# Side-chain choices in a minibinder for the PB1 domain of atypical protein kinase C

The target, the PB1 domain of Drosophila melanogaster atypical protein kinase C: SITVKTAYNGQIIITTINKNISYEELCYEIRNICRFPLDQPFTIKWVDEENDPCTISTKMELDEAIRLYEMNFDSQLVIHVFPN

The starting minibinder, 77 residues long: QLPLSPNVNRRLVRYLREALANATEAEFAKMPPLQIPAPEENGGGEEEGGPPITVYVRVRSREDALAIYEKAKASLQ

Modelled complex:
Amino acid sequence: SITVKTAYNGQIIITTINKNISYEELCYEIRNICRFPLDQPFTIKWVDEENDPCTISTKMELDEAIRLYEMNFDSQLVIHVFPN
Amino acid sequence: QLPLSPNVNRRLVRYLREALANATEAEFAKMPPLQIPAPEENGGGEEEGGPPITVYVRVRSREDALAIYEKAKASLQ
């Protein structure tokens, strides 16, 4: 599993995810974590090793974020959530 | 990235160590989230300091607890 810090609305929520998680499953988890209603769109960004935000909007982008996370020695995935 | 203060990390380590030593898998599955006020983090910043942020930890299994515990321990080094 992968340790995740999700930042939203003055909260940091520490959870784990399966490295094989689908994009749809991740979005479901984030709705639950942030307590978004079903019709609230939002943007997910992860933070790379250079501290730059990178959008996650597809399975391909999610897989790349996880791949890069697993290549790094310090292995926490940091996600910022932005309601649209 | 999003580093947590040593105080928050020490509280995570203490809580998770106790849970890892004492909880069954069924108890982990029902474990309520741990809330840790982190006034030094100031996540909501508005005027002077904004409301303090809260760190929530949600574990559903021994494996999850161990993963988070090890990261918190490493952050104290």

At the site, the binder's second strand pairs through backbone hydrogen bonds with target Gly10, Ile12 and Ile14. Its third helix lies against target Ile14, Thr15 and Thr16, and its N-terminal loop reaches target Lys5 and Val78.

All structures and effects here come from computation, not experiment. Each candidate is made from the working design, the best so far, and compared with it. Substitutions always refer to the binder.

## 1. Leu4Phe

Problem: What happens if an aromatic ring enters the N-terminal loop through Leu4Phe?

Solution: The substitution is expected to reduce affinity. Binder Leu4 rests against target Lys5, whereas the phenylalanine candidate cannot be placed reliably, so its contacts are unknown. We keep the starting design.

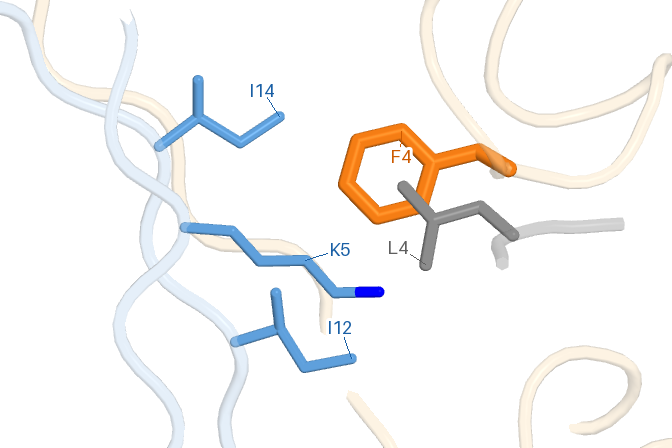
Leu4Phe, with the old side chain gray, the new one orange, and target Lys5, Ile12 and Ile14 blue. Dashes in these pictures mark polar contacts in a single prediction; the text goes by what most predictions agree on, which may be fewer bonds.

## 2. Leu4Ile and Glu63Asp

Problem: How do two conservative substitutions fare together, Leu4Ile in the loop and Glu63Asp in the third helix?

Solution: The pair is expected to reduce affinity and is set aside. Beforehand, the leucine contacts target Lys5 and the glutamate grazes target Ser1. Afterwards the binding arrangement is uncertain, and we cannot tell which substitution is responsible.

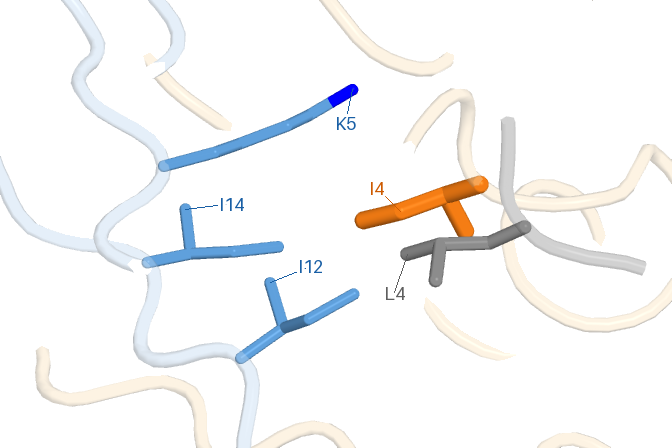
Leu4Ile beside target Lys5, Ile12 and Ile14.

## 3. Tyr56Ile

Problem: What does Tyr56Ile do in the middle of the pairing strand?

Solution: It is expected to enhance affinity greatly and joins the working design. Like tyrosine, isoleucine lies against target Gln11 and Ile13 and keeps the backbone bonds to target Ile12 and Ile14. Binder Arg58 gains contact with target Thr15, while binder Lys71 leaves target Thr3. With local contacts unchanged, a plausible reason is that isoleucine, branched at its beta carbon, favors the extended shape of a strand.

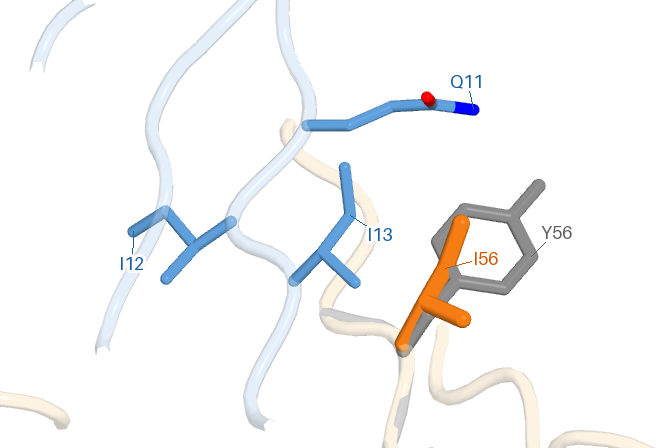
Tyr56Ile opposite target Gln11, Ile12 and Ile13.

## 4. Pro51Glu

Problem: Does it matter if Pro51Glu puts a flexible, charged residue in the loop before that strand?

Solution: Predicted affinity is essentially unchanged. Neither residue makes lasting contact with the target, which may explain the indifference. Proline stays.

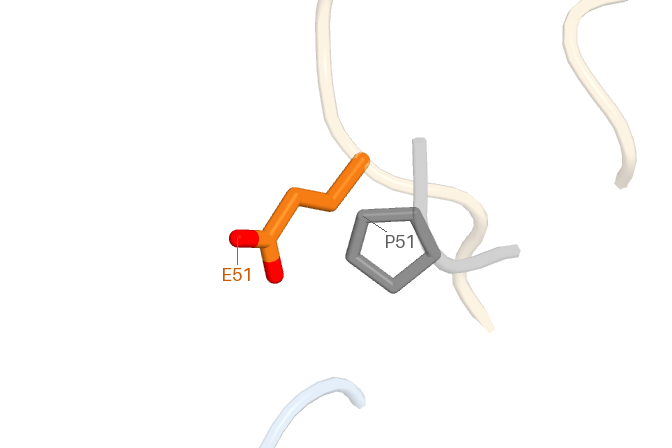
Pro51Glu, with the old binder laid onto the new pose and no target residue near enough to draw.

## 5. Ile56Phe

Problem: Suppose Ile56Phe returns a ring to the strand, without tyrosine's hydroxyl. What follows?

Solution: We expect reduced affinity and retain isoleucine. The backbone bonds and the packing against target Gln11 and Ile13 persist, so contacts do not explain the loss. Both aromatic residues trail isoleucine, suggesting that shape matters more than the hydroxyl.

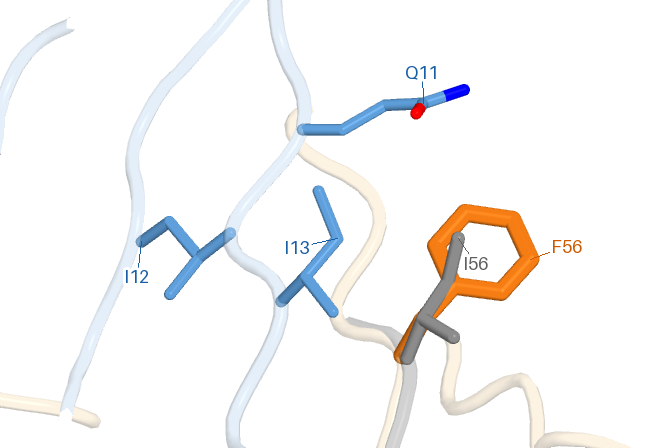
Ile56Phe opposite target Gln11, Ile12 and Ile13.

## 6. Leu4Phe

Problem: How does Leu4Phe behave now that the binder carries Ile56?

Solution: Here it is expected to reduce affinity sharply. Leucine's contact with target Lys5 again gives way to a complex too uncertain to interpret, and the working design stands.

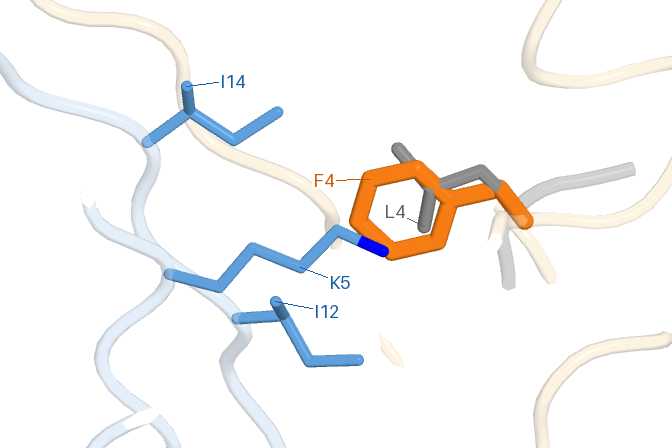
Leu4Phe near target Lys5, Ile12 and Ile14.

## 7. Pro3Asp

Problem: What comes of placing an acid in the N-terminal loop with Pro3Asp?

Solution: Affinity is expected to stay about level, so proline remains. Where proline only brushes target Lys5, aspartate hydrogen-bonds through its backbone to target Lys5 and Gln76. Other contacts come and go: binder Gln1 gains a bond to target Ser75, for example, while binder Leu2 loses target Val78. The gains and losses may cancel.

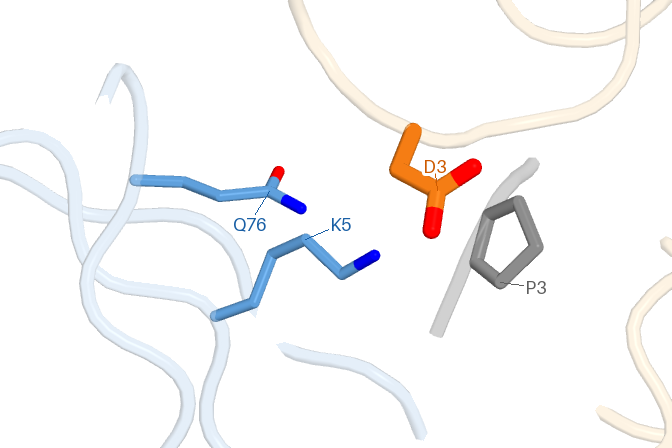
Pro3Asp with target Lys5 and Gln76.

## 8. Leu12Lys

Problem: Leu12Lys introduces a positive charge into the first helix. What would you predict?

Solution: A large reduction in affinity is expected, and the candidate is dropped. Leucine only skims target Ile14, yet with lysine no dependable binding arrangement emerges. Perhaps a charge is costly beside this hydrophobic patch, or it disturbs the binder's own packing.

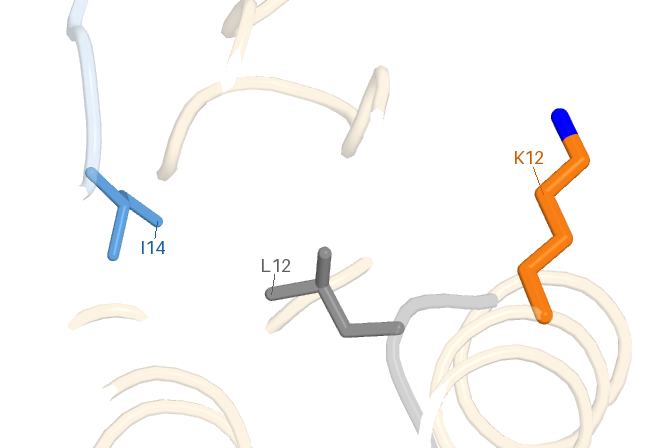
Leu12Lys near target Ile14, with the candidate laid onto the earlier design's pose.

## 9. Arg17Asp and Ala67Glu

Problem: What if the first and third helices each receive an acid, through Arg17Asp and Ala67Glu?

Solution: Together they are expected to reduce affinity greatly, and neither is kept. Binder position 17 has no stable target contact either way. Glutamate hydrogen-bonds to target Ser1 and Thr3, which alanine scarcely reaches, but binder Leu2 and Leu4 lose their bond and packing, respectively, with target Lys5. The loosened loop may outweigh the new bonds, though we cannot blame either substitution alone.

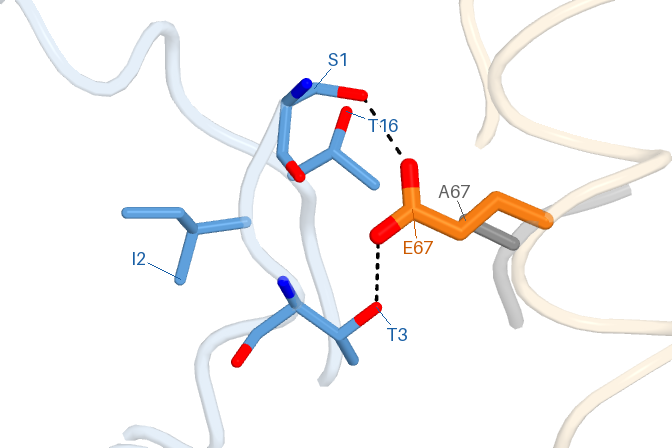
Ala67Glu among target Ser1, Ile2, Thr3 and Thr16.

## 10. Ile56Leu

Problem: Does the strand distinguish between isomers in Ile56Leu?

Solution: It does, as leucine is expected to reduce affinity. The backbone bonds and contact with target Ile13 survive, but packing against target Gln11 disappears, as does that of binder Arg58 against target Thr15. Leucine, like the aromatics, lacks a beta branch, which fits our inference about strand shape. Isoleucine stays.

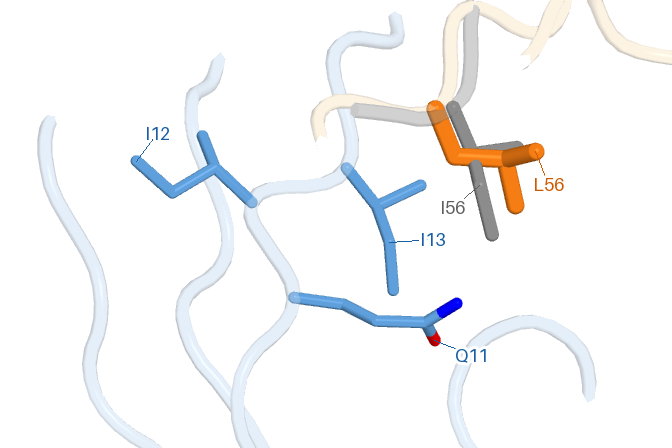
Ile56Leu opposite target Gln11, Ile12 and Ile13.

## 11. Leu12Ile

Problem: What about the opposite exchange, Leu12Ile, in the first helix?

Solution: This one is expected to enhance affinity, and we carry it forward. Both side chains make only glancing contact with target Ile14. Binder Ile53 regains target Gly10, while binder Arg58 loses target Thr15. That trade explains little, but isoleucine may support the pairing strand better while keeping the position nonpolar.

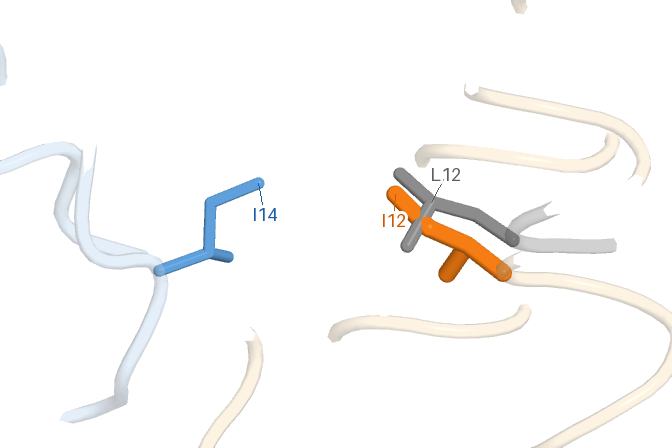
Leu12Ile near target Ile14.

## 12. Leu4Phe

Problem: With both Ile12 and Ile56 in the binder, how does Leu4Phe fare?

Solution: Expected affinity falls steeply, so leucine remains. This time we can see the ring's contacts: it keeps target Lys5 and adds target Ile12 and Ile14, while binder Leu2 comes away from target Val78. The extra bulk may displace the loop despite touching more of the target.

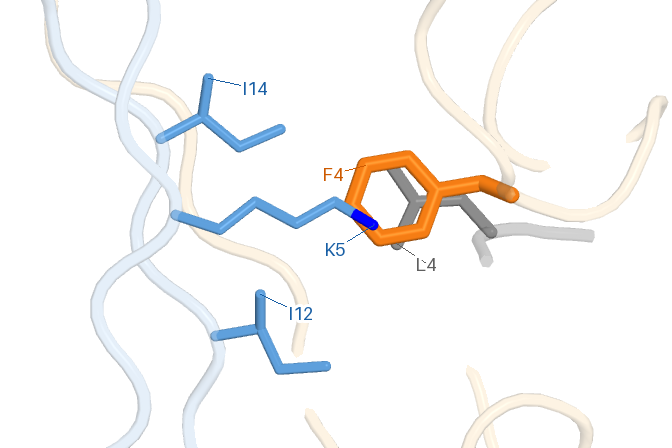
Leu4Phe alongside target Lys5, Ile12 and Ile14.

## 13. Ala67Leu

Problem: What does a larger nonpolar side chain, Ala67Leu, do on the third helix?

Solution: It is expected to leave affinity much as it is. Leucine settles against target Ser1 and Thr3, which alanine merely grazes, and binder Gln1 gains a hydrogen bond to the backbone of target Asp48. Covering small polar residues with hydrocarbon probably offers little reward. We keep alanine.

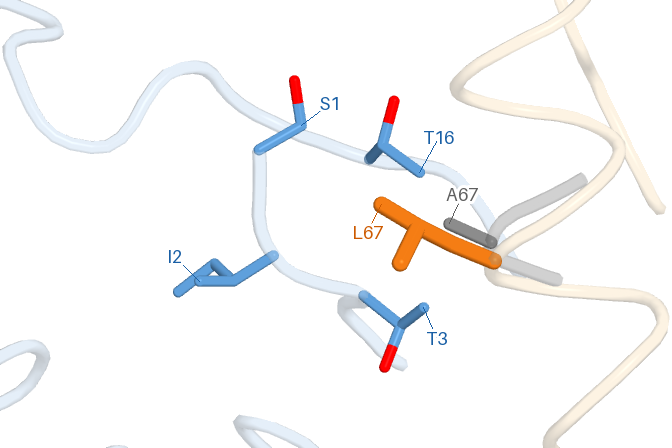
Ala67Leu among target Ser1, Ile2, Thr3 and Thr16.

## 14. Leu2Asp and Glu63Asp

Problem: What results from combining Leu2Asp in the N-terminal loop with Glu63Asp in the third helix?

Solution: The combination is expected to enhance affinity and becomes the working design. Leucine's backbone bond to target Lys5 and its packing against target Lys5 and Val78 give way to a salt bridge with that lysine and contact with target Gln76. Binder Pro3 now nestles against target Lys5, Ile12 and Val78, although binder Ile56 loses target Gln11. Either acid at position 63 only brushes target Ser1, so the loop is the likelier source of the gain, but no candidate isolates it.

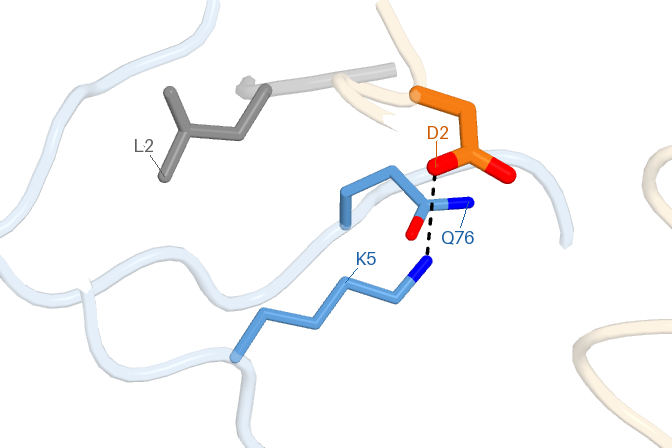
Leu2Asp with target Lys5 and Gln76, the old binder laid onto the new pose.

## 15. Asp2Thr and Ile68Met

Problem: How does the binder respond to Asp2Thr in the loop together with Ile68Met in the third helix?

Solution: We expect greatly reduced affinity and keep neither. Threonine has no lasting target contact, so the salt bridge vanishes, and binder Pro3 loses its packing too. Methionine touches target Ile14, Thr15 and Thr16, just as isoleucine does. The contacts point toward the loop, without excluding a cost from the more flexible methionine.

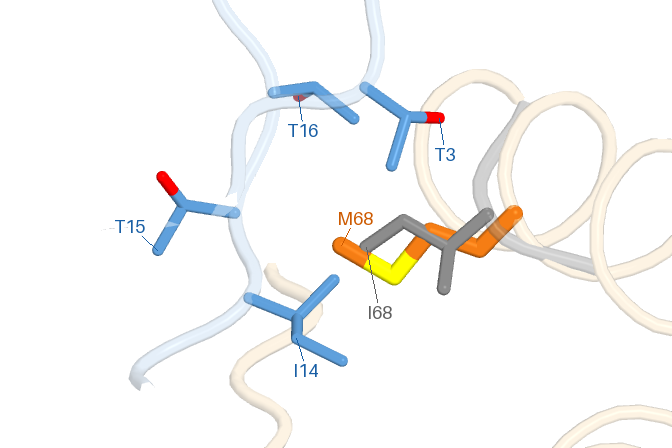
Ile68Met beside target Thr3, Ile14, Thr15 and Thr16.

## 16. Lys71Leu

Problem: Lys71Leu swaps a charged side chain on the third helix for a nonpolar one. What is the effect?

Solution: It is expected to reduce affinity markedly, so lysine stays. In the current working design, lysine lies against target Thr3 and Tyr69 and hydrogen-bonds to that tyrosine and the backbone of target Phe73 and Ser75. Leucine contacts target Thr3 and Gln76 but cannot supply those bonds, a likely cause of the loss. Binder Asp2 and Pro3 also shed some packing.

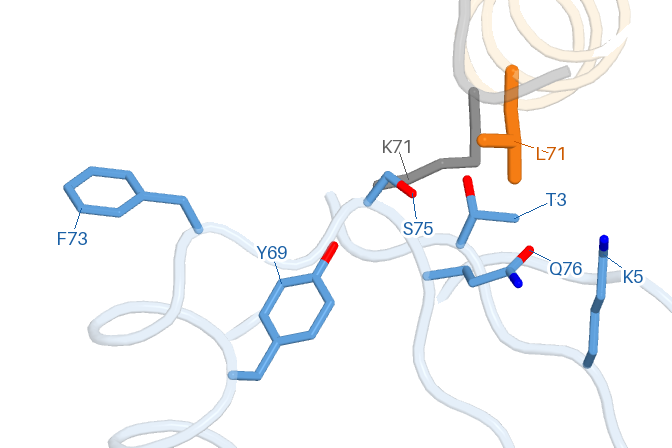
Lys71Leu amid target Thr3, Lys5, Tyr69, Phe73, Ser75 and Gln76.

## 17. Leu4Gln

Problem: What happens when Leu4Gln brings a polar amide into the N-terminal loop?

Solution: A severe reduction in affinity is expected, and we retain leucine. Glutamine hardly engages target Lys5 and Ile12, where leucine now packs, and neighboring binder Pro3 loses its hold as well. A nonpolar side chain of leucine's shape seems to seat this stretch of loop.

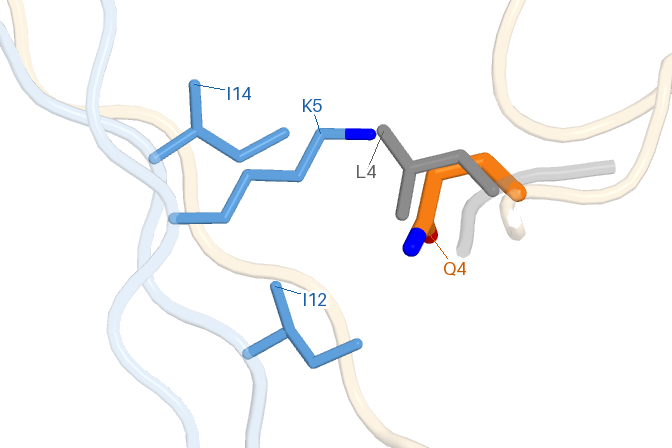
Leu4Gln near target Lys5, Ile12 and Ile14.

## 18. Lys71Thr

Problem: How does a short, hydroxyl-bearing side chain fare on the third helix in Lys71Thr?

Solution: Affinity is expected to hold roughly steady, and the working design is unchanged. Threonine gives up target Tyr69 and Phe73 but hydrogen-bonds to target Thr3 and the backbone of target Ser75. Binder Asp2 loses contact with target Gln76. Set beside leucine, this suggests that hydrogen bonding matters more here than positive charge.

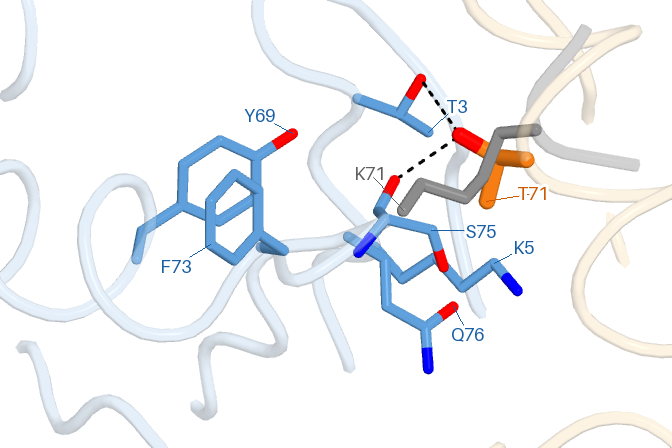
Lys71Thr amid target Thr3, Lys5, Tyr69, Phe73, Ser75 and Gln76.

## What the target asks of a binder

Candidate 14 is the best overall. It carries Leu2Asp, Leu12Ile, Tyr56Ile and Glu63Asp, which together are expected to enhance affinity greatly over the start.

Its sequence: QDPLSPNVNRRIVRYLREALANATEAEFAKMPPLQIPAPEENGGGEEEGGPPITVIVRVRSRDDALAIYEKAKASLQ

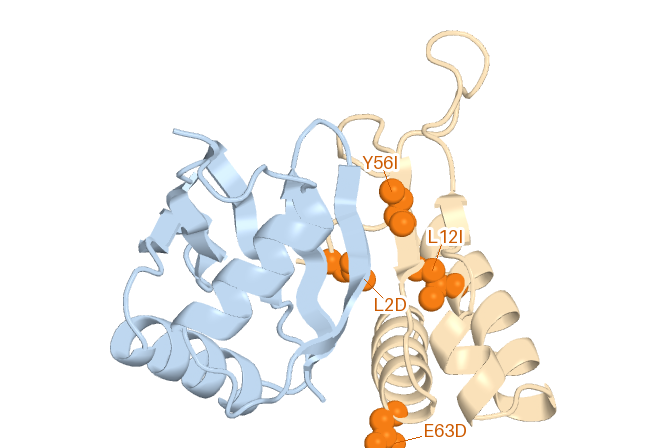
The whole final complex, with the target pale blue, the binder pale orange, and side chains that differ from the start as orange spheres.

The predictions favor a binder whose residues 54 to 58 pair with the target backbone from Gly10 to Ile14. Position 56 does best with beta-branched isoleucine, ahead of leucine or an aromatic ring. Binder Val55, Val57 and Ile68 cover target Ile14, while binder Arg60 forms a salt bridge with target Glu29 and binder Asp64 bonds to target Thr16, though none of these is varied alone. Nearby, binder position 12 prefers isoleucine and fares poorly with lysine.

In the binder's N-terminal loop, the favored arrangement has Asp2 meeting the charge of target Lys5, with Pro3 and Leu4 packed beside it. The evidence for aspartate comes only from paired substitutions, whereas phenylalanine and glutamine at position 4 each reduce predicted affinity on their own.

On the third helix, the predictions favor a hydrogen-bond donor at position 71, lysine or threonine, over leucine, and alanine suffices at position 67. Above all, they argue against changes that unseat the N-terminal loop, even when new contacts appear in exchange.